# Minibinder mutations against an Actinomycetota nucleotidyltransferase

The target is a nucleotidyltransferase from Actinomycetota, or possibly one domain of it.

Target sequence: MSSHALERRDAARLTHIVGACERIEHYCSTGRSSLDDHRTYDAVLHCLTVIGEALGALSDDAYARLGSVPANIPKAQRNLIVHEYWRVDPEIIWATVERAIPALRVDATAALGT

Starting binder: SNSAYALLYYVFKVIQEDVKENKDKKSKEEIKKDKKILKKMKEILKKDPDFDKEILKRMKKLIDEI

This is the structural model for those sequences.
Amino acid sequence: MSSHALERRDAARLTHIVGACERIEHYCSTGRSSLDDHRTYDAVLHCLTVIGEALGALSDDAYARLGSVPANIPKAQRNLIVHEYWRVDPEIIWATVERAIPALRVDATAALGT
Amino acid sequence: SNSAYALLYYVFKVIQEDVKENKDKKSKEEIKKDKKILKKMKEILKKDPDFDKEILKRMKKLIDEI
Repeated sequence: MSSHALERRDAARLTHIVGACERIEHYCSTGRSSLDDHRTYDAVLHCLTVIGEALGALSDDAYARLGSVPANIPKAQRNLIVHEYWRVDPEIIWATVERAIPALRVDATAALGT
Repeated sequence: SNSAYALLYYVFKVIQEDVKENKDKKSKEEIKKDKKILKKMKEILKKDPDFDKEILKRMKKLIDEI
């Protein structure tokens, strides 16, 4: 039994992160060319927005539970002006989908279980 | 929103750790490509004058450690 219960709002945010990751993985299941379809591309961008908003809203405790990402960013810095991923560089979007989204799904799922 | 910073930094860390841990399995071209992606992520965050400069220094150090 954890001595440090996960707050209800953080559990909801982590659940939203897991769901959005699963949708991205499904949308891109055939690989990089999935993003050539404009509807798929927009759906992926929406899911990335959901993930980003949920991550930014996490308490420090919940954020620290995301295994691969220590709590290196102070909460005050998590609430600053952002660049939208989809407007910056397609290479960054694909690297996010290919290399980070599966890891984030696993980390967010594990955070919910602790 | 600041939410993109958290995701972007998470992505940065995942890629950086992958390259560091698997450097012996990657070609020089793959490592160079990954470093370029990491540098682009750092530059996105650097454009915000209020973003924590100590985090930017750490990101540069992590890239240099590859």

All structures and changes in binding described here are computed, not measured.

## Round 1

K40E+R58Y scores about level with the starting design, which remains the current lead. Binder K40 forms salt bridges with target D89 and E91, whereas E40 sets a like charge beside them. In the third helix, Y58 gains packing on target I73. The two effects may cancel, or both may be minor.

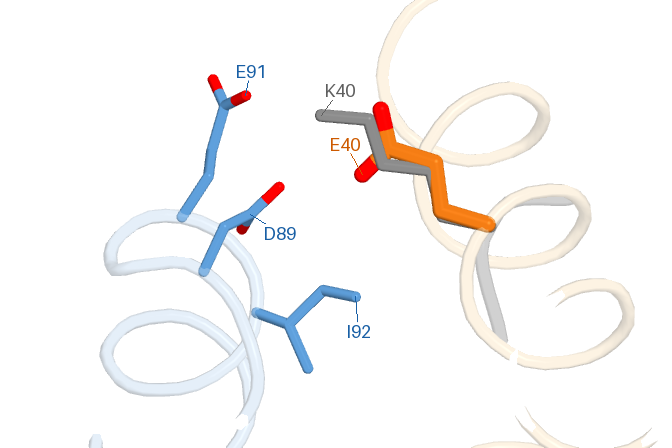
K40E beside target D89, E91 and I92, with the old side chain gray, the new one orange and target residues blue. In every panel, a dashed line is a polar contact in that particular model; some don't hold up in repeat predictions, and the text doesn't count them.

## Round 2

E17Q+V19L leaves predicted binding essentially unchanged and is not kept. Both positions lie at the fringe of the interface on the binder's first helix. Q17 only grazes target S68, as the glutamate does, and L19 gives up the valine's marginal contact with target R99.

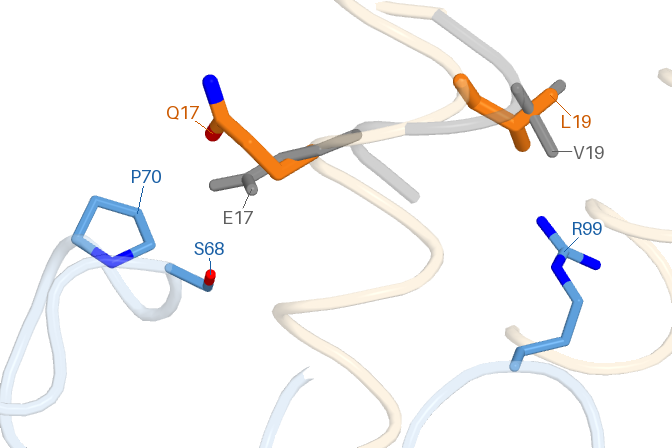
E17Q and V19L with target S68, P70 and R99.

## Round 3

With S3T+L7I+I15V, the modelled interface deteriorates sharply, and the current lead stands. Binder L7, on the first helix, lies against target L48, I51, L55 and Y85. I7 keeps only I51 of these and adds W86. T3 loses target E53, V15 stays on target R99, and the binder shifts position. The β-branched isoleucine may fit this hydrophobic patch poorly, although its effect is not isolated.

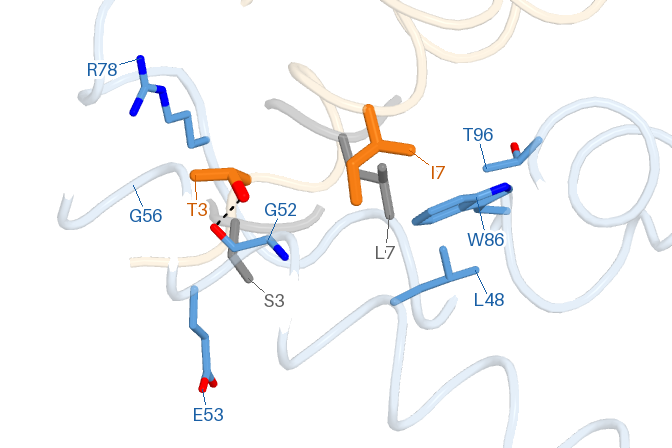
L7I and S3T with target L48, G52, E53 and W86.

## Round 4

L7F+K13Y is neither superior nor inferior by the score and is set aside. Binder F7 retains target L48, I51 and L55, and trades Y85 for G52, W86 and T96. Y13 packs along target S68, V69 and P70, a loop the lysine scarcely reaches, while binder Y5, A6 and I55 lose contacts. The patch appears to accommodate an aromatic ring, with no net gain from this pair.

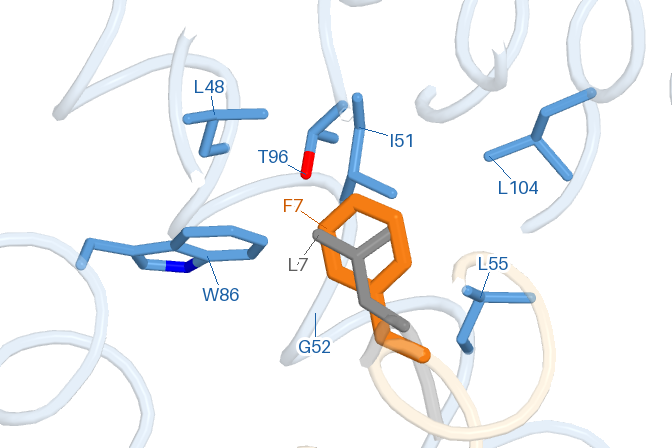
L7F among target L48, I51, G52, L55, W86 and T96.

## Round 5

Y5H+E17Q makes no appreciable difference to predicted binding, so the current lead stays. Binder Y5 rests on target L80, but the smaller H5 merely brushes target Y85. Q17 has no lasting contact. The tyrosine's packing seems dispensable here, as does a hydrogen bond from binder Y10 to the target A103 backbone, which also disappears.

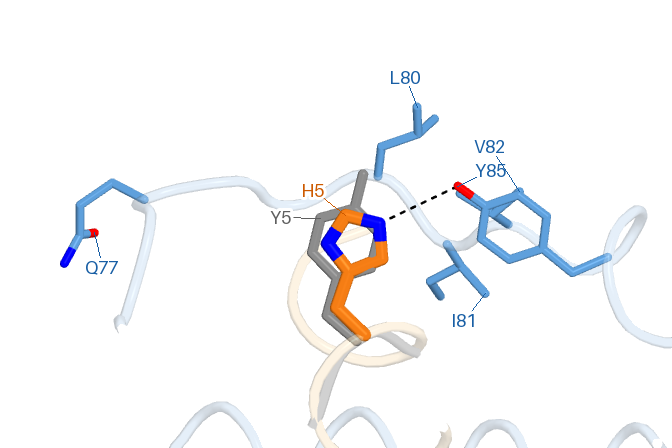
Y5H near target L80, V82 and Y85.

## Round 6

S3R+K36R is predicted to boost binding and becomes the current lead. On the binder's second helix, K36 has no stable partner, whereas R36 forms a salt bridge with target E91. In the N-terminal loop, R3 exchanges the serine's packing on target G52 and E53 for glancing contacts, and binder Y10 adds packing on target A100. The new charge pair is a plausible source of the gain, but neither mutation is tested alone.

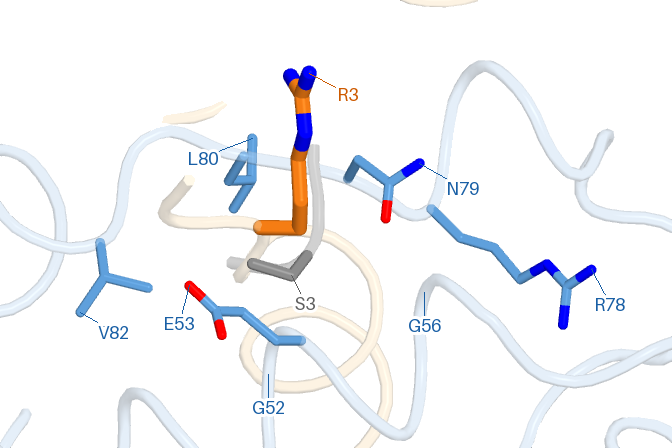
S3R near target G52, E53, R78 and V82.

## Round 7

Y10L+D18L is far inferior by the score and is discarded. Binder Y10, on the first helix, packs against target S68, V69, A100, A103 and L104, and hydrogen-bonds to D107 and the backbones of A103 and L104. L10 has no hydroxyl and packs only on target T96. L18 still touches target R99 but cannot form the aspartate's salt bridge. The binder moves, suggesting that these polar contacts help fix its position.

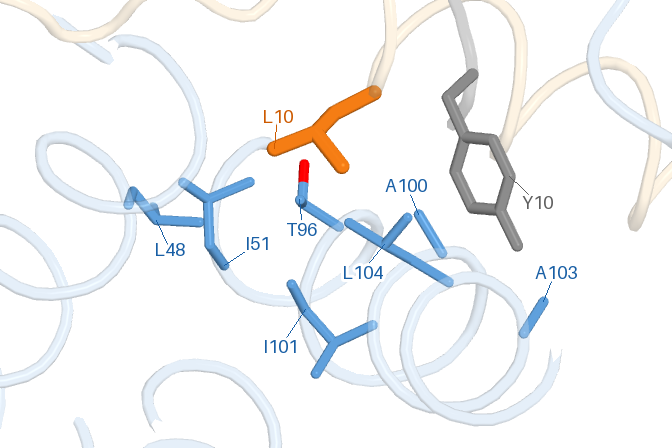
Y10L with target T96, A100, A103 and L104.

## Round 8

Y10D+K33R is predicted to diminish binding greatly, and the current lead is retained. Binder D10 hydrogen-bonds to target Y63 and touches V69, but loses the tyrosine's contacts with target A100, A103, L104 and D107. R33, on the second helix, brings positive charge close to target R99, and the binder again shifts. Aspartate is probably too short and too polar to replace the ring.

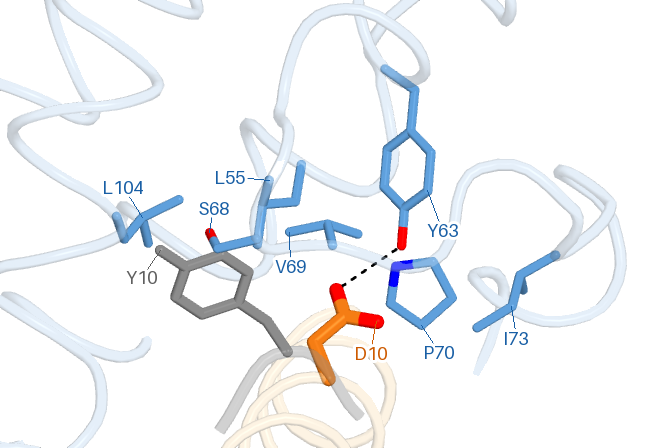
Y10D with target Y63, S68, V69 and L104.

## Round 9

The modelled interface holds steady with A4S+K33Y, which is not adopted. Binder A4 packs on target L80, while S4 instead contacts target R78 and hydrogen-bonds to its backbone. Y33, like the lysine, barely reaches target E91. The added hydrogen bond brings no evident benefit, perhaps because it only replaces another contact.

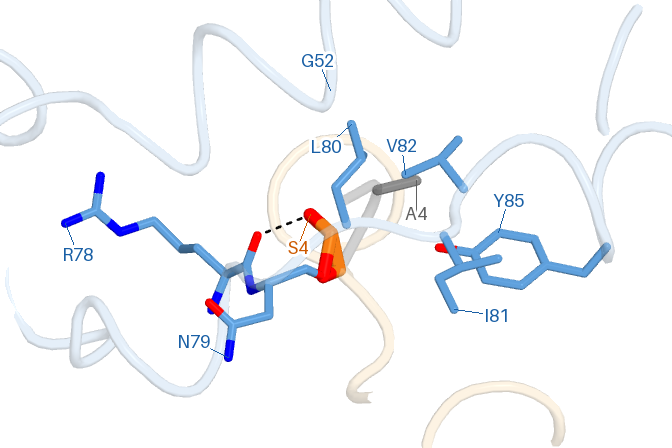
A4S beside target R78, N79 and L80.

## Round 10

Under Y10E+E17D+K33R, the modelled interface deteriorates severely, and the mutations are dropped. Binder E10 hydrogen-bonds to target S68 and packs on V69, but recovers none of the tyrosine's contacts with target A103, L104 or D107. D17 has no stable partner, and R33 again approaches target R99. A longer acid seems no remedy, possibly because target D107 is itself negative, though the charge at binder position 33 may share the blame.

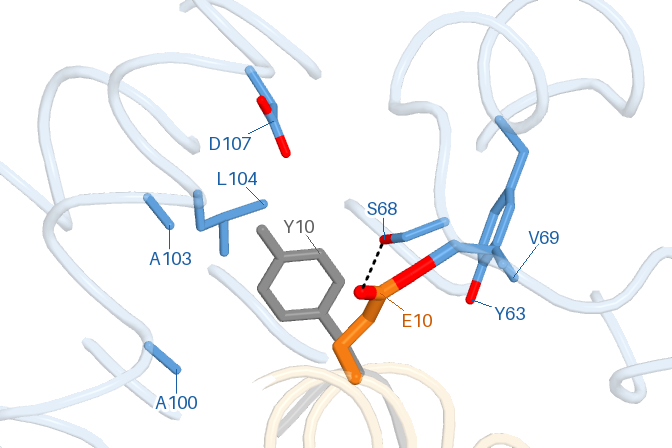
Y10E with target S68, V69, A103, L104 and D107.

## Round 11

A4L+V11A+K13Q is superior by the score and is carried forward as the current lead. Binder L4 reaches target E84 and W86, in place of the alanine's contact with L80. Q13 packs on target V69 and P70, where the lysine only skims S68. A11 largely withdraws from target T96 and A100, while binder L7 gains T96. The smaller residue may let the first helix settle differently, but the individual contributions are unresolved.

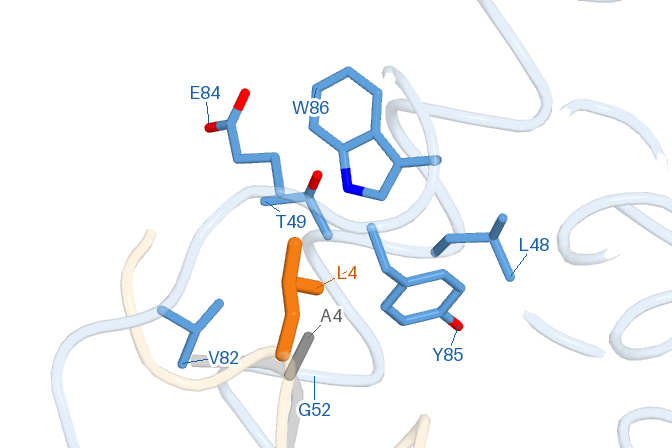
A4L near target V82, E84, Y85 and W86.

## Round 12

A large drop in predicted binding follows N2S+L7Q+Y10L, which is not retained. Binder Q7 hydrogen-bonds to the target L48 backbone but loses target L55 and T96, placing a polar amide in a hydrophobic site. L10 packs on target S68, V69 and A100 without any of the tyrosine's hydrogen bonds. Position 2 is marginal before and after. Loss of Y10 now accompanies a steep decline with varied partner mutations, which points to its importance.

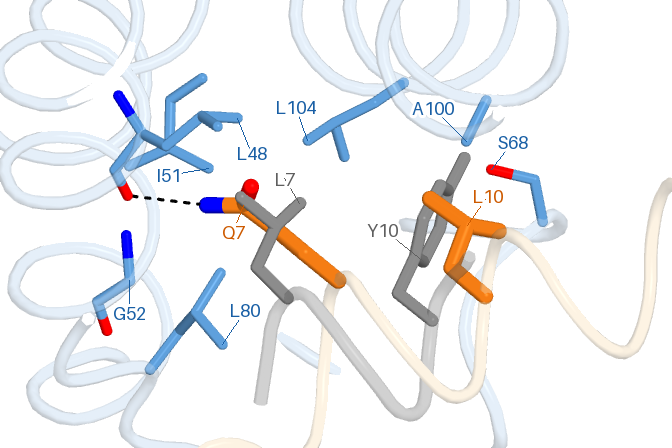
Y10L and L7Q with target L48, I51, S68, A100 and L104.

## Round 13

L7E+D34A is markedly inferior by the score, leaving the current lead in place. Binder E7 still touches target L48 and I51 but loses L55 and T96, and a carboxylate is likely to be costly among these hydrocarbon side chains. On the second helix, A34 abolishes the aspartate's salt bridge with target R99. Either change could account for the decline.

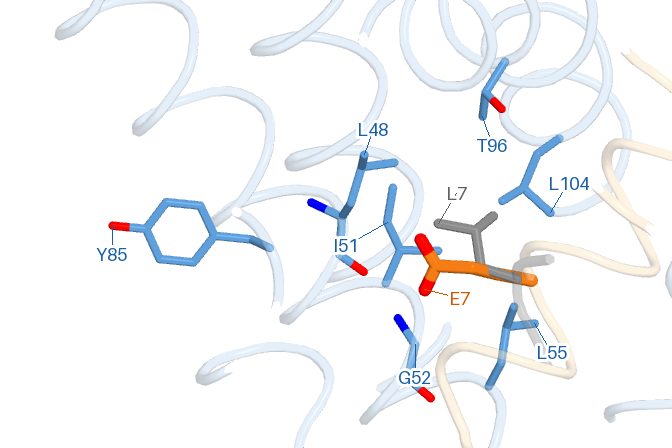
L7E among target L48, I51, L55 and T96.

## Round 14

Predicted binding stays about the same with R3K+Y5A+I15Y, and the current lead is unchanged. Binder K3 packs on target N79 but lacks the hydrogen bond that the arginine makes to it in this lead. A5 keeps target L80 and loses V82, while Y15 extends from target R99 to A95. The salt bridge between binder D34 and target R99 also disappears, so it may not be essential in every setting.

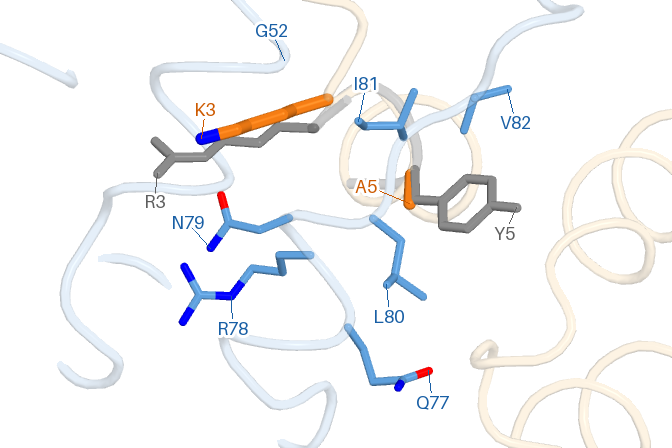
R3K and Y5A with target N79, L80 and V82.

## Round 15

A6S+D34I is predicted to diminish binding substantially and is rejected. Binder A6 packs on target L55 and R78, whereas the more polar S6 makes only faint contact with L55. I34 cannot pair with the charge of target R99 and hardly touches it. Both replacements of D34 accompany large declines, but each comes with a polar substitution on the first helix that could be responsible.

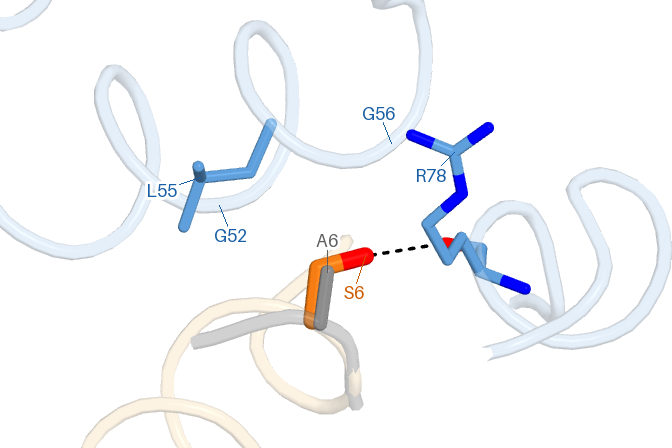
A6S beside target G52, L55, G56 and R78.

## Round 16

The modelled interface improves with E17K+M41I, making this the current lead. Binder E17 packs on target P70, while K17 hydrogen-bonds to the backbone of target S68, plausibly by donating to its carbonyl. I41 rests on target I92, as the methionine does. Binder L4, Y5 and Y10 gain packing on target V82, I81 and A103, respectively. The gain may therefore reflect a broader adjustment and cannot be assigned to either mutation.

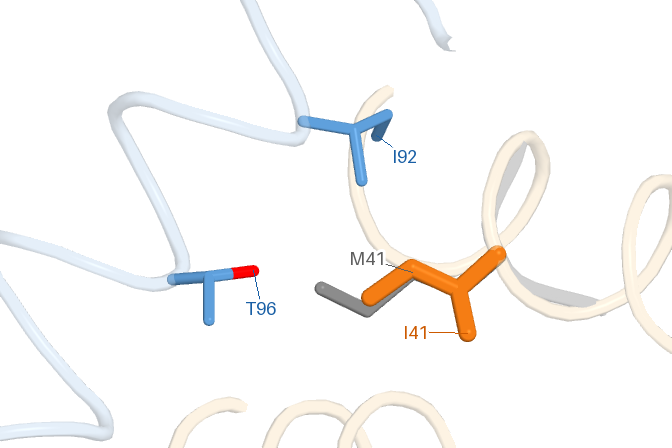
M41I beside target I92 and T96.

## Round 17

R3S+D50N is inferior by the score and is not carried forward. In the current lead, binder R3 forms a salt bridge with target E53 and packs on N79, whereas S3 contacts only target G52. N50, in the loop after the second helix, loses the backbone hydrogen bond between binder D50 and target Q77. Nearby, binder D48 and F51 leave target L80. Both the lost charge pair and a loosened loop could contribute.

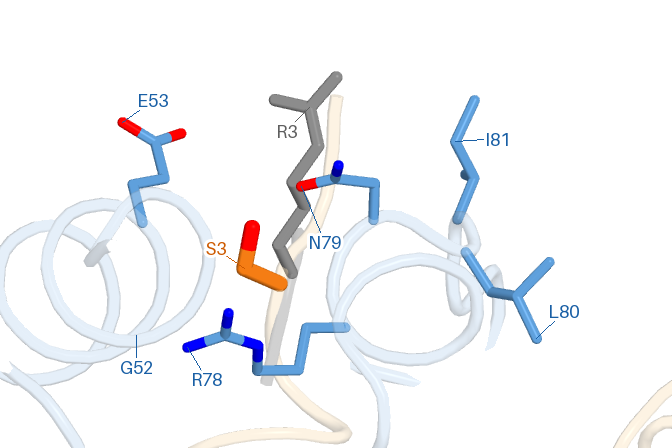
R3S with target G52, E53 and N79.

## Round 18

K17R+D50E is predicted to diminish binding, so the current lead holds. Binder R17 keeps the hydrogen bond to the target S68 backbone and adds one to that of G67. E50, however, loses the backbone hydrogen bond to target Q77, and binder D48 again leaves target L80. Since both replacements of D50 share these losses, aspartate may support the loop's shape, although neither is tested alone.

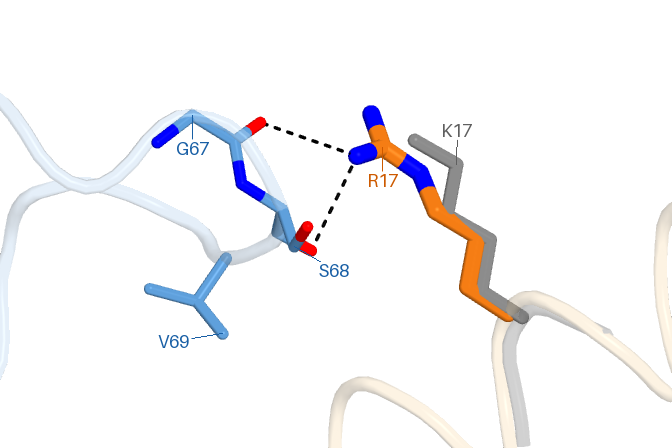
K17R beside target G67, S68 and V69.

## Round 19

With S1T+Y5W+I44V, the modelled interface deteriorates, and the current lead is kept. Binder W5 loses target I81 but spreads onto I73, Q77 and R78, hydrogen-bonding to the backbones of Q77, R78 and L80. T1 packs on target I81. The shorter V44 gives up the isoleucine's packing on target V82 and I92, and binder A6, Y10 and D48 also lose contacts. These losses may outweigh what the tryptophan adds.

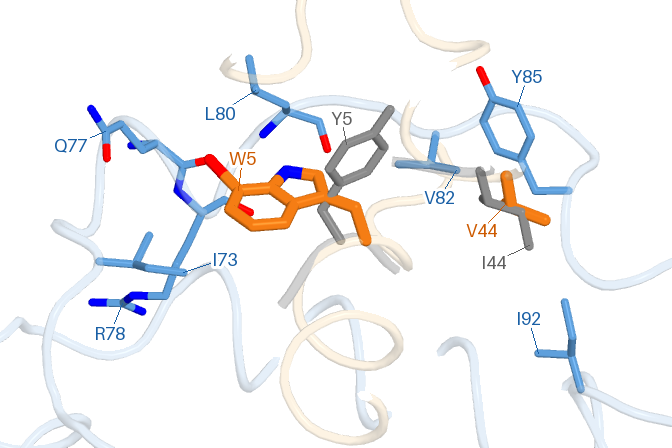
Y5W and I44V with target I73, Q77, R78, L80, V82 and I92.

## The final design and what the target favors

The best design is the lead from round 16, carrying S3R+A4L+V11A+K13Q+E17K+K36R+M41I. It is far superior to the starting design by the score, and its interface is predicted with confidence.

Final binder: SNRLYALLYYAFQVIQKDVKENKDKKSKEEIKKDKRILKKIKEILKKDPDFDKEILKRMKKLIDEI

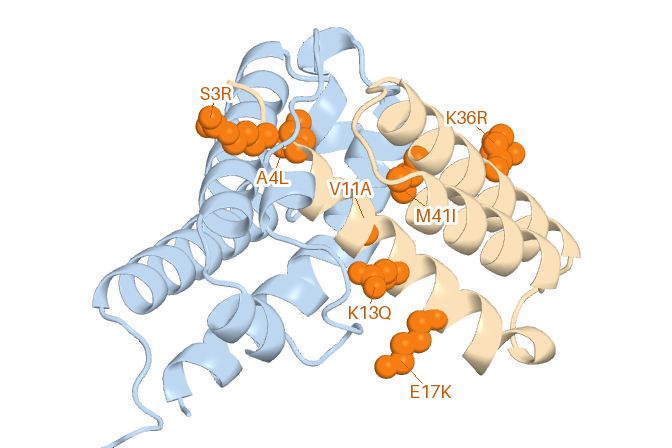
The final complex, with the target pale blue, the binder pale orange and side chains that differ from the start as orange spheres.

The predictions favor an interface built on the binder's first helix, although every mutation is tested in combination and single-residue roles remain inferences. The strongest case is for tyrosine at position 10, whose ring packs on target V69, A100, A103 and L104 while its hydroxyl can bond near D107. Position 7 suits leucine or phenylalanine against target L48, I51 and L55. Alanine at position 6 fits against target L55, while position 5 tolerates smaller residues than tyrosine.

Around this core, the favored design has binder L4 on target V82 and Y85, a small A11, and binder Q13 and K17 hydrogen-bonding to the target stretch from S68 to N72. Its charges complement the target's: binder R3 meets target E53, binder R36 meets target E91, and binder D18 and D34 meet target R99. Binder K40 also pairs with target D89 and E91, but appears less critical. Isoleucines at binder positions 41 and 44 cover target I92, and binder D50 holds a backbone hydrogen bond to target Q77.

The predictions disfavor replacing binder Y10 with leucine or an acid, and placing isoleucine, glutamine or glutamate at position 7. More tentatively, they argue against serine at position 6, removing the acids facing target R99 or adding an arginine beside it, altering binder D50 and shortening binder I44. Additional contacts at one position do not by themselves predict stronger binding.